# Nanobody replacements against an archaeal YfcE family phosphodiesterase

The target was a YfcE family phosphodiesterase from Archaea.

Target sequence: MNILLLSDIHSNTYTLLTRLPKIVSENDINLCLISGDLTNFAPIRAFQKTMNLVCQILEDRPIVWVPGNCDPRESLEIEKIECAINAHGRIVKVEEFKIFGIGGSLKGPFETNIEFTEEEFNKIISENLTEDFDILLLHEPPYMTKVDTVYDKHVGSKTIRALIEEKKPKLVACGHIHESKGIDYIGESIIINPGPFKLGHYVIVSLMDAEVKVVKNV

Starting nanobody, numbered sequentially: QVQLVESGGGLVQAGGSLRLSCAASGYIFGINAMGWYRQAPGKERELVAGINLVKGSTYYADSVKGRFTISRDNAKNTVYLQMNSLKPEDTAVYYCAAGDNGATYQSYWGQGTQVTVSS

Modelled complex:
Amino acid sequence: MNILLLSDIHSNTYTLLTRLPKIVSENDINLCLISGDLTNFAPIRAFQKTMNLVCQILEDRPIVWVPGNCDPRESLEIEKIECAINAHGRIVKVEEFKIFGIGGSLKGPFETNIEFTEEEFNKIISENLTEDFDILLLHEPPYMTKVDTVYDKHVGSKTIRALIEEKKPKLVACGHIHESKGIDYIGESIIINPGPFKLGHYVIVSLMDAEVKVVKNV
Amino acid sequence: QVQLVESGGGLVQAGGSLRLSCAASGYIFGINAMGWYRQAPGKERELVAGINLVKGSTYYADSVKGRFTISRDNAKNTVYLQMNSLKPEDTAVYYCAAGDNGATYQSYWGQGTQVTVSS
Repeated sequence: MNILLLSDIHSNTYTLLTRLPKIVSENDINLCLISGDLTNFAPIRAFQKTMNLVCQILEDRPIVWVPGNCDPRESLEIEKIECAINAHGRIVKVEEFKIFGIGGSLKGPFETNIEFTEEEFNKIISENLTEDFDILLLHEPPYMTKVDTVYDKHVGSKTIRALIEEKKPKLVACGHIHESKGIDYIGESIIINPGPFKLGHYVIVSLMDAEVKVVKNV
Repeated sequence: QVQLVESGGGLVQAGGSLRLSCAASGYIFGINAMGWYRQAPGKERELVAGINLVKGSTYYADSVKGRFTISRDNAKNTVYLQMNSLKPEDTAVYYCAAGDNGATYQSYWGQGTQVTVSS
């Protein structure tokens, strides 16, 4: 299974229209994961319209997403937009793989739409995680990685790190920290921040049995 | 791609006022946050004041609340920091910063302007 990892589109529909069709046509994509911030403080109608555009470009390929902190808060409650399924606080199955998602971010210096405390992250996990899963889909990165770093300071979630240490998913996809595009590991779990798609960044991974392989990192 | 130019720094006596300006130019579409950071000698750079350009909400560090005011002029793509009742501990290099993700961290930085408050 070839998985396209996207994050931080931030309403850049020009990049969606000019880049995503070529990525899909040149690569054998079976699943697309969106690690939040599809929009840049857009209202819910514009969020839905932007997601519909992604669905049109991907055609029949499954799409699983979580909202980011810049997405409208109403998106937390939407299970599905066209074929695109919200994994926030639920297990989503695609073929033999299970995806659990957590949207939003920790609080930053600027007020954004979807922010949680560490305790609220823990509540989302404890109330909604009822079975094992293979893929953790995030917006907020896990604490103490190459993908949660700003000026040599780690700003990721300790709660999310602890979840990964306990549940050991095969793949963790995140976003949020645009300057920390990269790949790291927590144990055997691969942690990927694909970087902001608004700047043309993306990652393609191959997931076969228990093995994750990076196929493309742009 | 985005350039930020600060002005308005200088030397001022304690209790005085200064107004900093930050003009943004280049590809500014998508900039959704701007703010002022400062760095005193031997200290970490800290956020002093910020504004969400989409929502209009503002942020102030506790050390400057009630003394500093951030404002904007969208026609000029300029953000201002009005600094009143200045104290010697406000002495620092002040940096304008801008971001396009609205989240936590800024992608574009100015060169900085020195503010020195004498007792």

All structures and binding outcomes described here were computed, not measured.

## CDR3 and CDR2 at the target's loops

The first trial was Ser107Asp, in CDR3, where the serine hydrogen-bonded to target Glu179. Predicted binding was essentially unchanged, and the starting design was kept. The aspartate bonded to target His178 and formed a salt bridge with Lys198, but binder Lys55 and Tyr105 lost contacts, perhaps cancelling the gain.

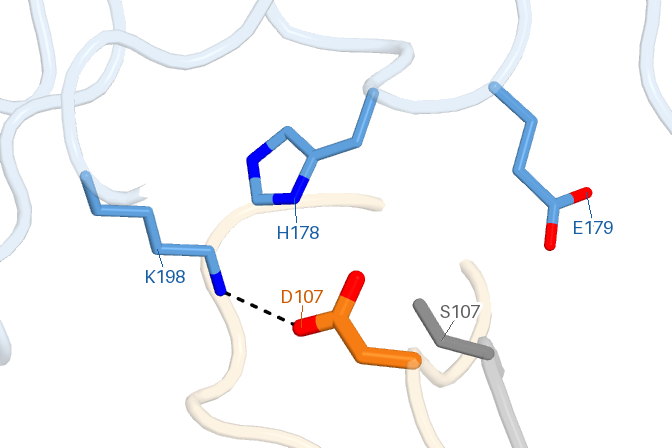
Ser107Asp, with the old side chain gray, the new one orange, and target His178, Glu179 and Lys198 blue. Throughout, dashed lines are the polar contacts of just the one model drawn; some don't hold up in repeat predictions, and the text doesn't count them.

Thr104Leu replaced a CDR3 threonine lying against target Gly108 and Pro109. Predicted binding was reduced. The variant could not be placed reliably, so crowding by the larger leucine is only a guess.

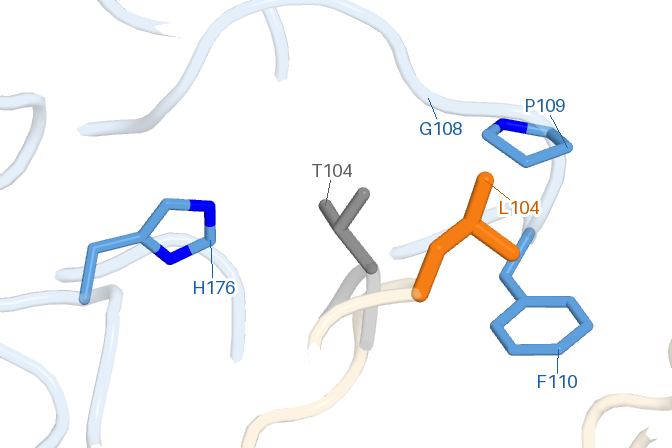
Thr104Leu beside target Gly108, Pro109, Phe110 and His176.

In CDR2, Asn52Ala removed an amide that hydrogen-bonded to the backbone of target Glu111. The result was a far poorer predicted binder with an uncertain binding mode. That bond may have helped hold CDR2 against the target loop.

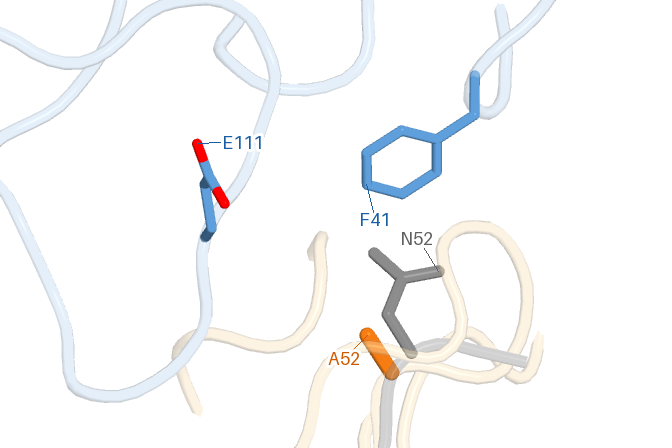
Asn52Ala with target Phe41 and Glu111.

Nearby, Lys55Pro replaced a lysine that rested on target Phe41, paired with Glu111 and hydrogen-bonded to Asn113. Predicted binding fell sharply, and no dependable complex emerged. Proline lacks lysine's reach and may also have distorted the CDR2 turn.

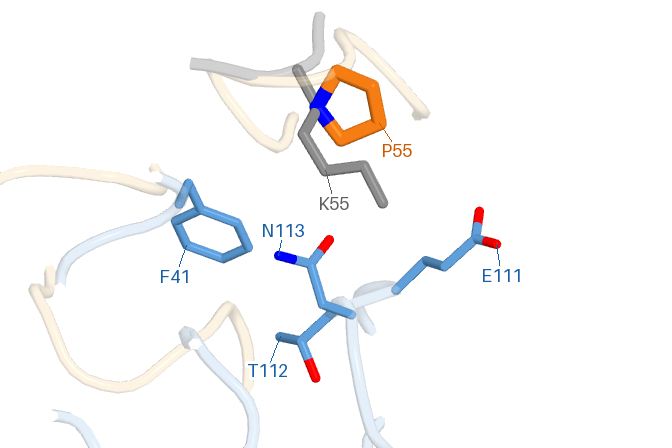
Lys55Pro among target Phe41, Glu111, Thr112 and Asn113.

Asp100Leu and Ala103Ser came together in CDR3. The aspartate held target Lys198 through a salt bridge and a backbone hydrogen bond, while the alanine only brushed target Pro109, Phe110, Thr112 and His176. The pair was expected to hurt badly and left the binder's placement unresolved. Losing the charge is a plausible cause, but neither replacement was tested alone.

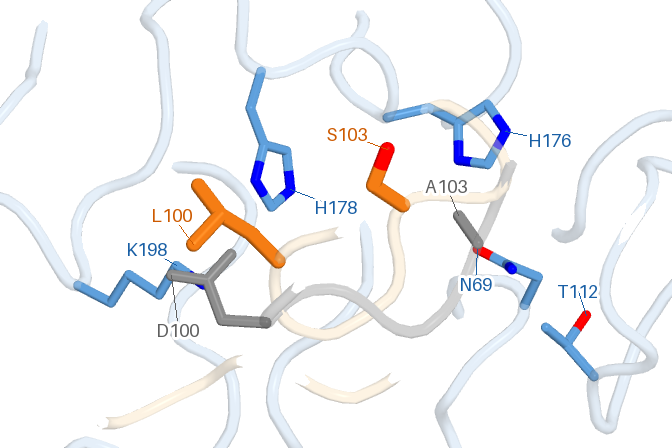
Asp100Leu and Ala103Ser with target Asn69, Thr112, His176, His178 and Lys198.

Tyr105Thr shortened a CDR3 side chain that covered target Val150, Val155 and Ile177. Predicted binding stayed about level, and the replacement was not kept. Threonine still reached Val150 and Ile177, suggesting that this patch did not need an aromatic ring. Elsewhere, binder Arg45 met target Tyr151 and binder Asn52 bonded to the target's Phe110 backbone, while binder Lys55 lost its salt bridge.

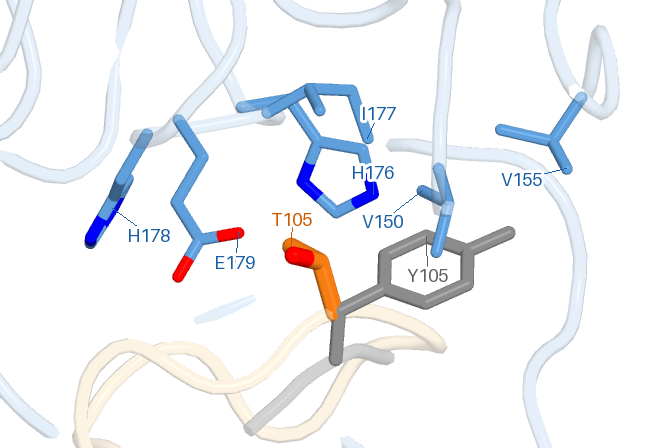
Tyr105Thr near target Val150, Val155 and Ile177.

## CDR2 around target Phe41

Ile51Val and Val54Ile were tried together in CDR2, where Ile51 grazed target Phe110 and Val54 sat against target Phe41. The pair made little difference to predicted binding and was set aside. Both new residues kept the old partners, as might be expected of conservative changes, and the backbone of binder Gly102 gained a bond to target Asn69.

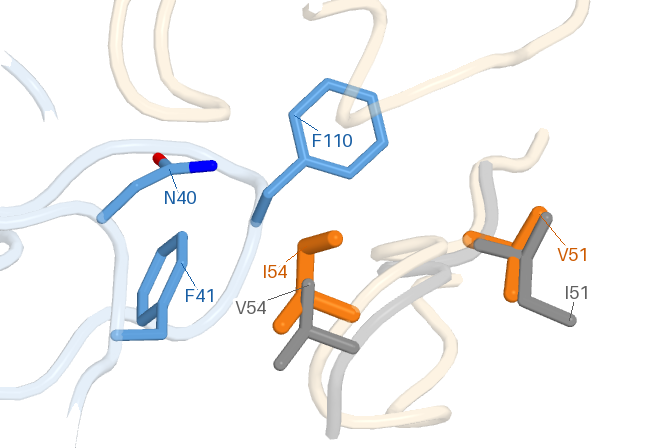
Ile51Val and Val54Ile with target Asn40, Phe41 and Phe110.

Lys55Asn put a short, neutral amide in place of the lysine that touched target Phe41, Glu111 and Asn113. This gave a poorer predicted binder. The asparagine hydrogen-bonded to the Glu111 backbone but gave up the lysine's contacts, and a polar bond was probably little compensation for leaving the Phe41 ring.

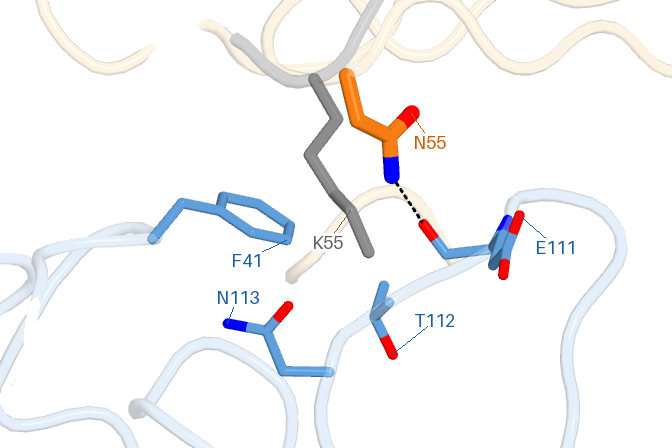
Lys55Asn beside target Phe41, Glu111, Thr112 and Asn113.

Val54Leu lengthened the neighboring side chain, which also leaned on target Phe41. Predicted binding was greatly reduced, with no trustworthy structure to inspect. Since isoleucine had been tolerated alongside Ile51Val, the position may prefer the branching at the beta carbon that valine and isoleucine share.

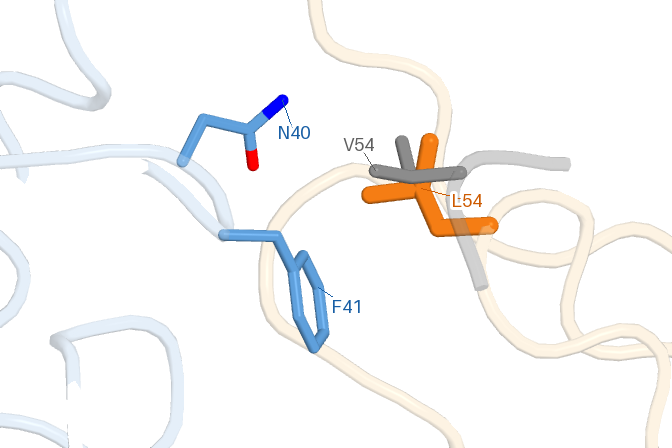
Val54Leu with target Asn40 and Phe41.

Asn52Arg exchanged the amide bonded to the target's Glu111 backbone for a long, positive side chain. It was expected to hurt severely, and the complex was poorly defined. Taken with the alanine result, this suggested a need for a compact hydrogen-bonding group.

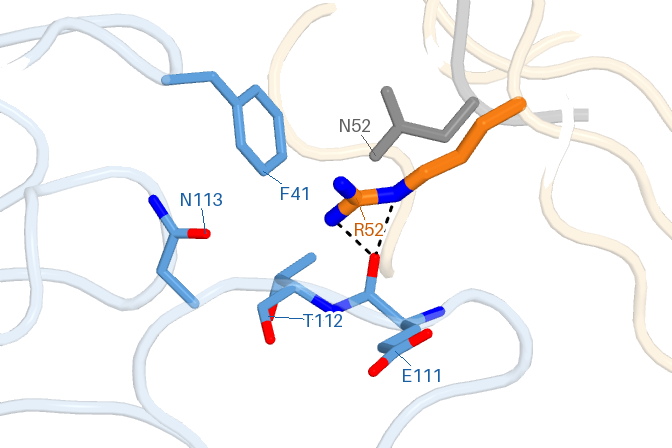
Asn52Arg among target Phe41, Glu111, Thr112 and Asn113.

## Target Glu179 and the Phe110 loop

Ser107Pro removed the CDR3 hydroxyl that bonded to target Glu179. Predicted binding hardly moved, so the starting sequence remained the best design so far. Proline lay against Glu179 and its backbone bonded to target Tyr151, possibly offsetting the contacts that binder Asn101 and Tyr105 lost with target His178 and Val155.

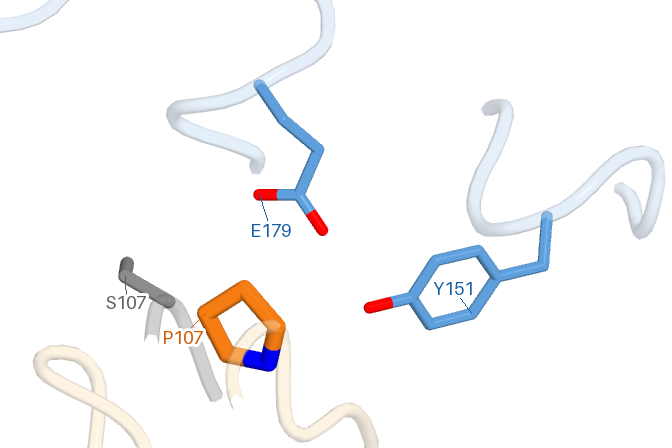
Ser107Pro with target Tyr151 and Glu179.

Tyr59Arg replaced a CDR2 tyrosine that made only glancing contact with target Pro109. Predicted binding improved, and this became the best design so far. The arginine hydrogen-bonded to the backbones of target Gly108 and Phe110, lay along Phe110 and Glu111, and formed a salt bridge with Glu115. Its long, positive side chain apparently suited a loop offering backbone oxygens and an acid. Binder Asn52 and Tyr105 also settled against that loop, although binder Lys55 lost its salt bridge.

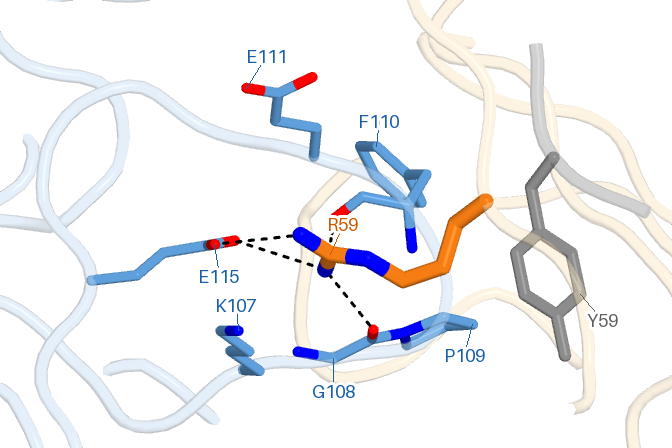
Tyr59Arg with target Lys107, Gly108, Pro109, Phe110, Glu111 and Glu115.

On that background came Tyr105Leu and Gln106Thr in CDR3. The tyrosine now rested on target Pro109, and the glutamine's backbone bonded to target Tyr151. The pair made a better predicted binder and was carried forward. Leu105 touched target Phe110 as well as Pro109, while Thr106 lay against Tyr151 and hydrogen-bonded to target Glu179. The backbones of binder Asp100 and Gly102 also picked up bonds to target Lys198 and Asn69, respectively. CDR3 may have seated better as a whole, and neither replacement can be credited separately.

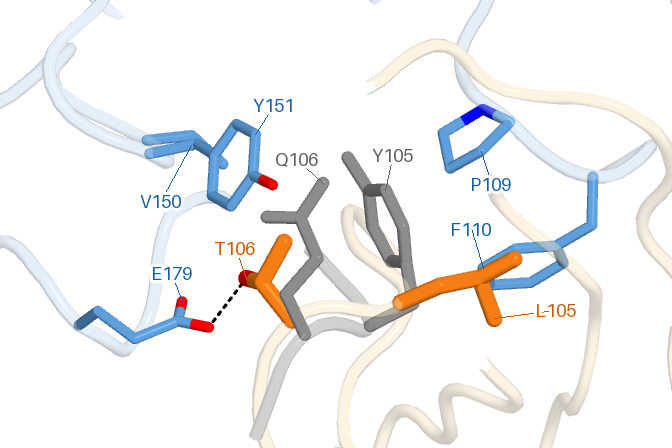
Tyr105Leu and Gln106Thr with target Pro109, Phe110, Val150, Tyr151 and Glu179.

The next trial combined Asn52His in CDR2 with Ala103Tyr in CDR3. The asparagine touched target Phe41 and Phe110 besides bonding to the Glu111 backbone, and the alanine sat against target His176. Predicted binding dropped steeply, and no reliable arrangement was found. Either larger ring could have crowded the interface, though the result was consistent with the earlier sensitivity of position 52.

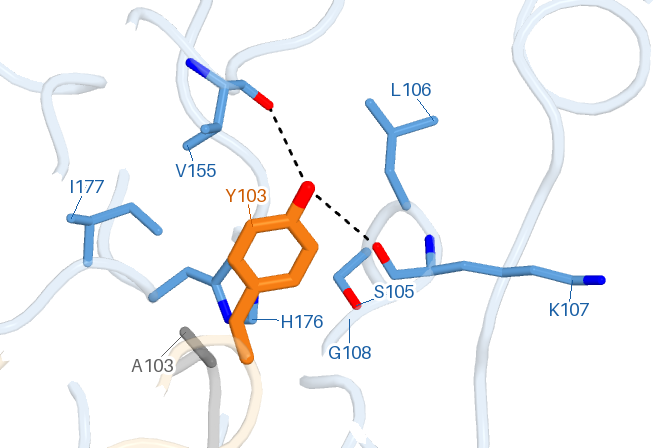
Ala103Tyr near target Lys107, Gly108, Val155, His176 and Ile177.

Gly99Ser added a side chain at a CDR3 position with no consistent target contact. It was expected neither to help nor to hurt appreciably, and glycine stayed. The serine reached target Phe110, but a small polar group presumably gained little from an aromatic surface.

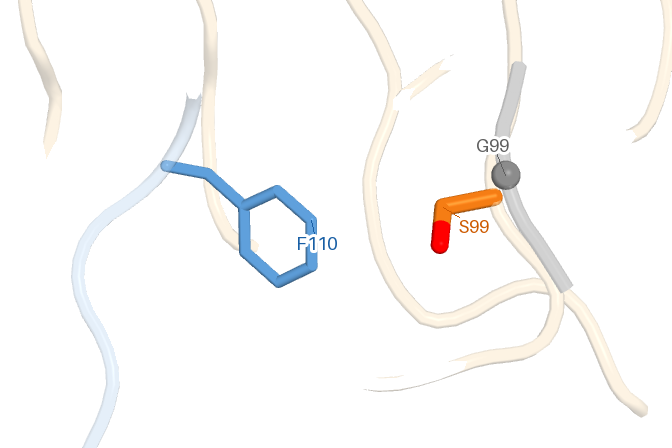
Gly99Ser beside target Phe110.

## The CDR2 turn near target Phe41 and Asn113

Lys55Leu removed the charge from a residue that still lay on target Phe41 and bonded to Asn113, but no longer paired with Glu111. Predicted binding was improved, and leucine entered the best design so far. It nestled against target Phe41 and Thr112, suggesting that nonpolar fit mattered more here than a hydrogen bond. The gain came even though binder Asn52 left Phe41 and binder Ser57 lost its bond to Glu111.

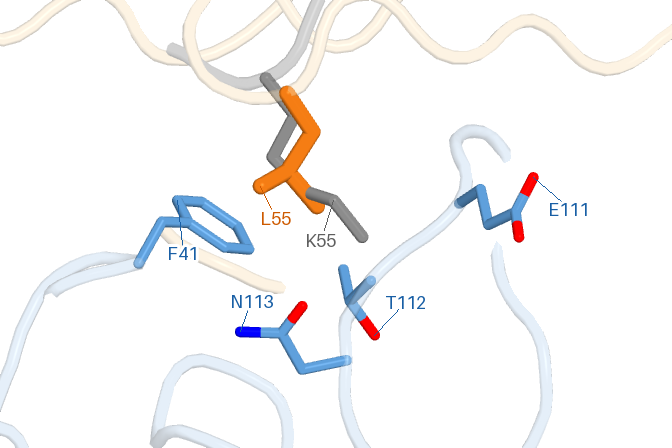
Lys55Leu among target Phe41, Glu111, Thr112 and Asn113.

Leu55Arg then put a positive side chain where leucine had touched target Phe41 and Thr112. The variant was a far poorer predicted binder and was discarded. Arginine kept the Phe41 contact and bonded to target Asn113, and binder Ser57 regained its bond to target Glu111, but the Thr112 contact disappeared. This fitted a nonpolar preference, although the contacts alone did not explain so large a drop.

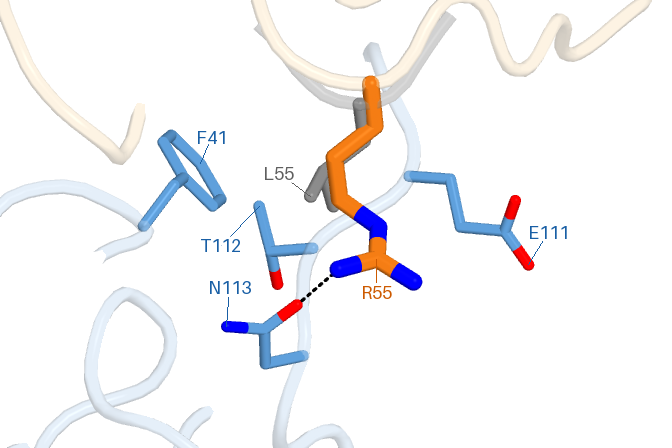
Leu55Arg among target Phe41, Glu111, Thr112 and Asn113.

## The whole interface

The best design overall carried Lys55Leu, Tyr59Arg, Tyr105Leu and Gln106Thr. It was a far better predicted binder than the starting nanobody, and its interface was modelled with confidence.

Final sequence: QVQLVESGGGLVQAGGSLRLSCAASGYIFGINAMGWYRQAPGKERELVAGINLVLGSTRYADSVKGRFTISRDNAKNTVYLQMNSLKPEDTAVYYCAAGDNGATLTSYWGQGTQVTVSS

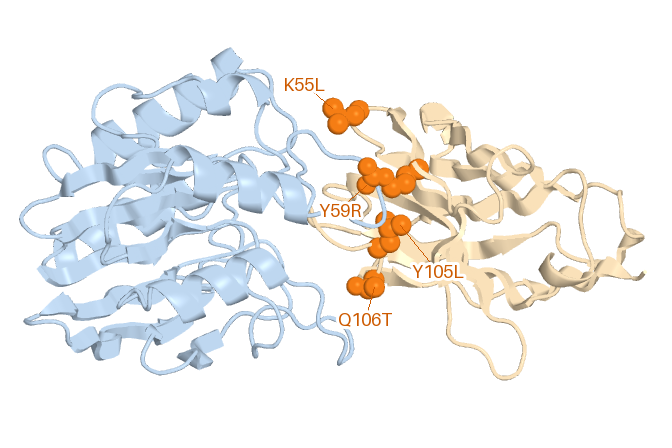
The final complex, with the target pale blue, the binder pale orange and the side chains that differ from the start as orange spheres.

The predictions favor a binder that grips the target loop around Pro109 and Phe110 with both CDR2 and CDR3. On the binder, that means a compact asparagine at 52 to bond to the loop's backbone and an arginine at 59 to reach both that backbone and target Glu115. Against target Phe41, they favor a beta-branched nonpolar residue at 54 and leucine at 55. In CDR3, they favor Leu105 and Thr106 together, the first supplying a nonpolar surface for target Pro109 and Phe110, the second meeting target Tyr151 and offering a hydroxyl to Glu179.

The predictions argue against alanine or arginine at binder position 52, leucine at 54 or 104, and proline, asparagine or arginine at 55. They also disfavor Asp100Leu paired with Ala103Ser, and Asn52His paired with Ala103Tyr. Positions 99 and 107 tolerated the replacements tried, but their new contacts brought no clear predicted benefit.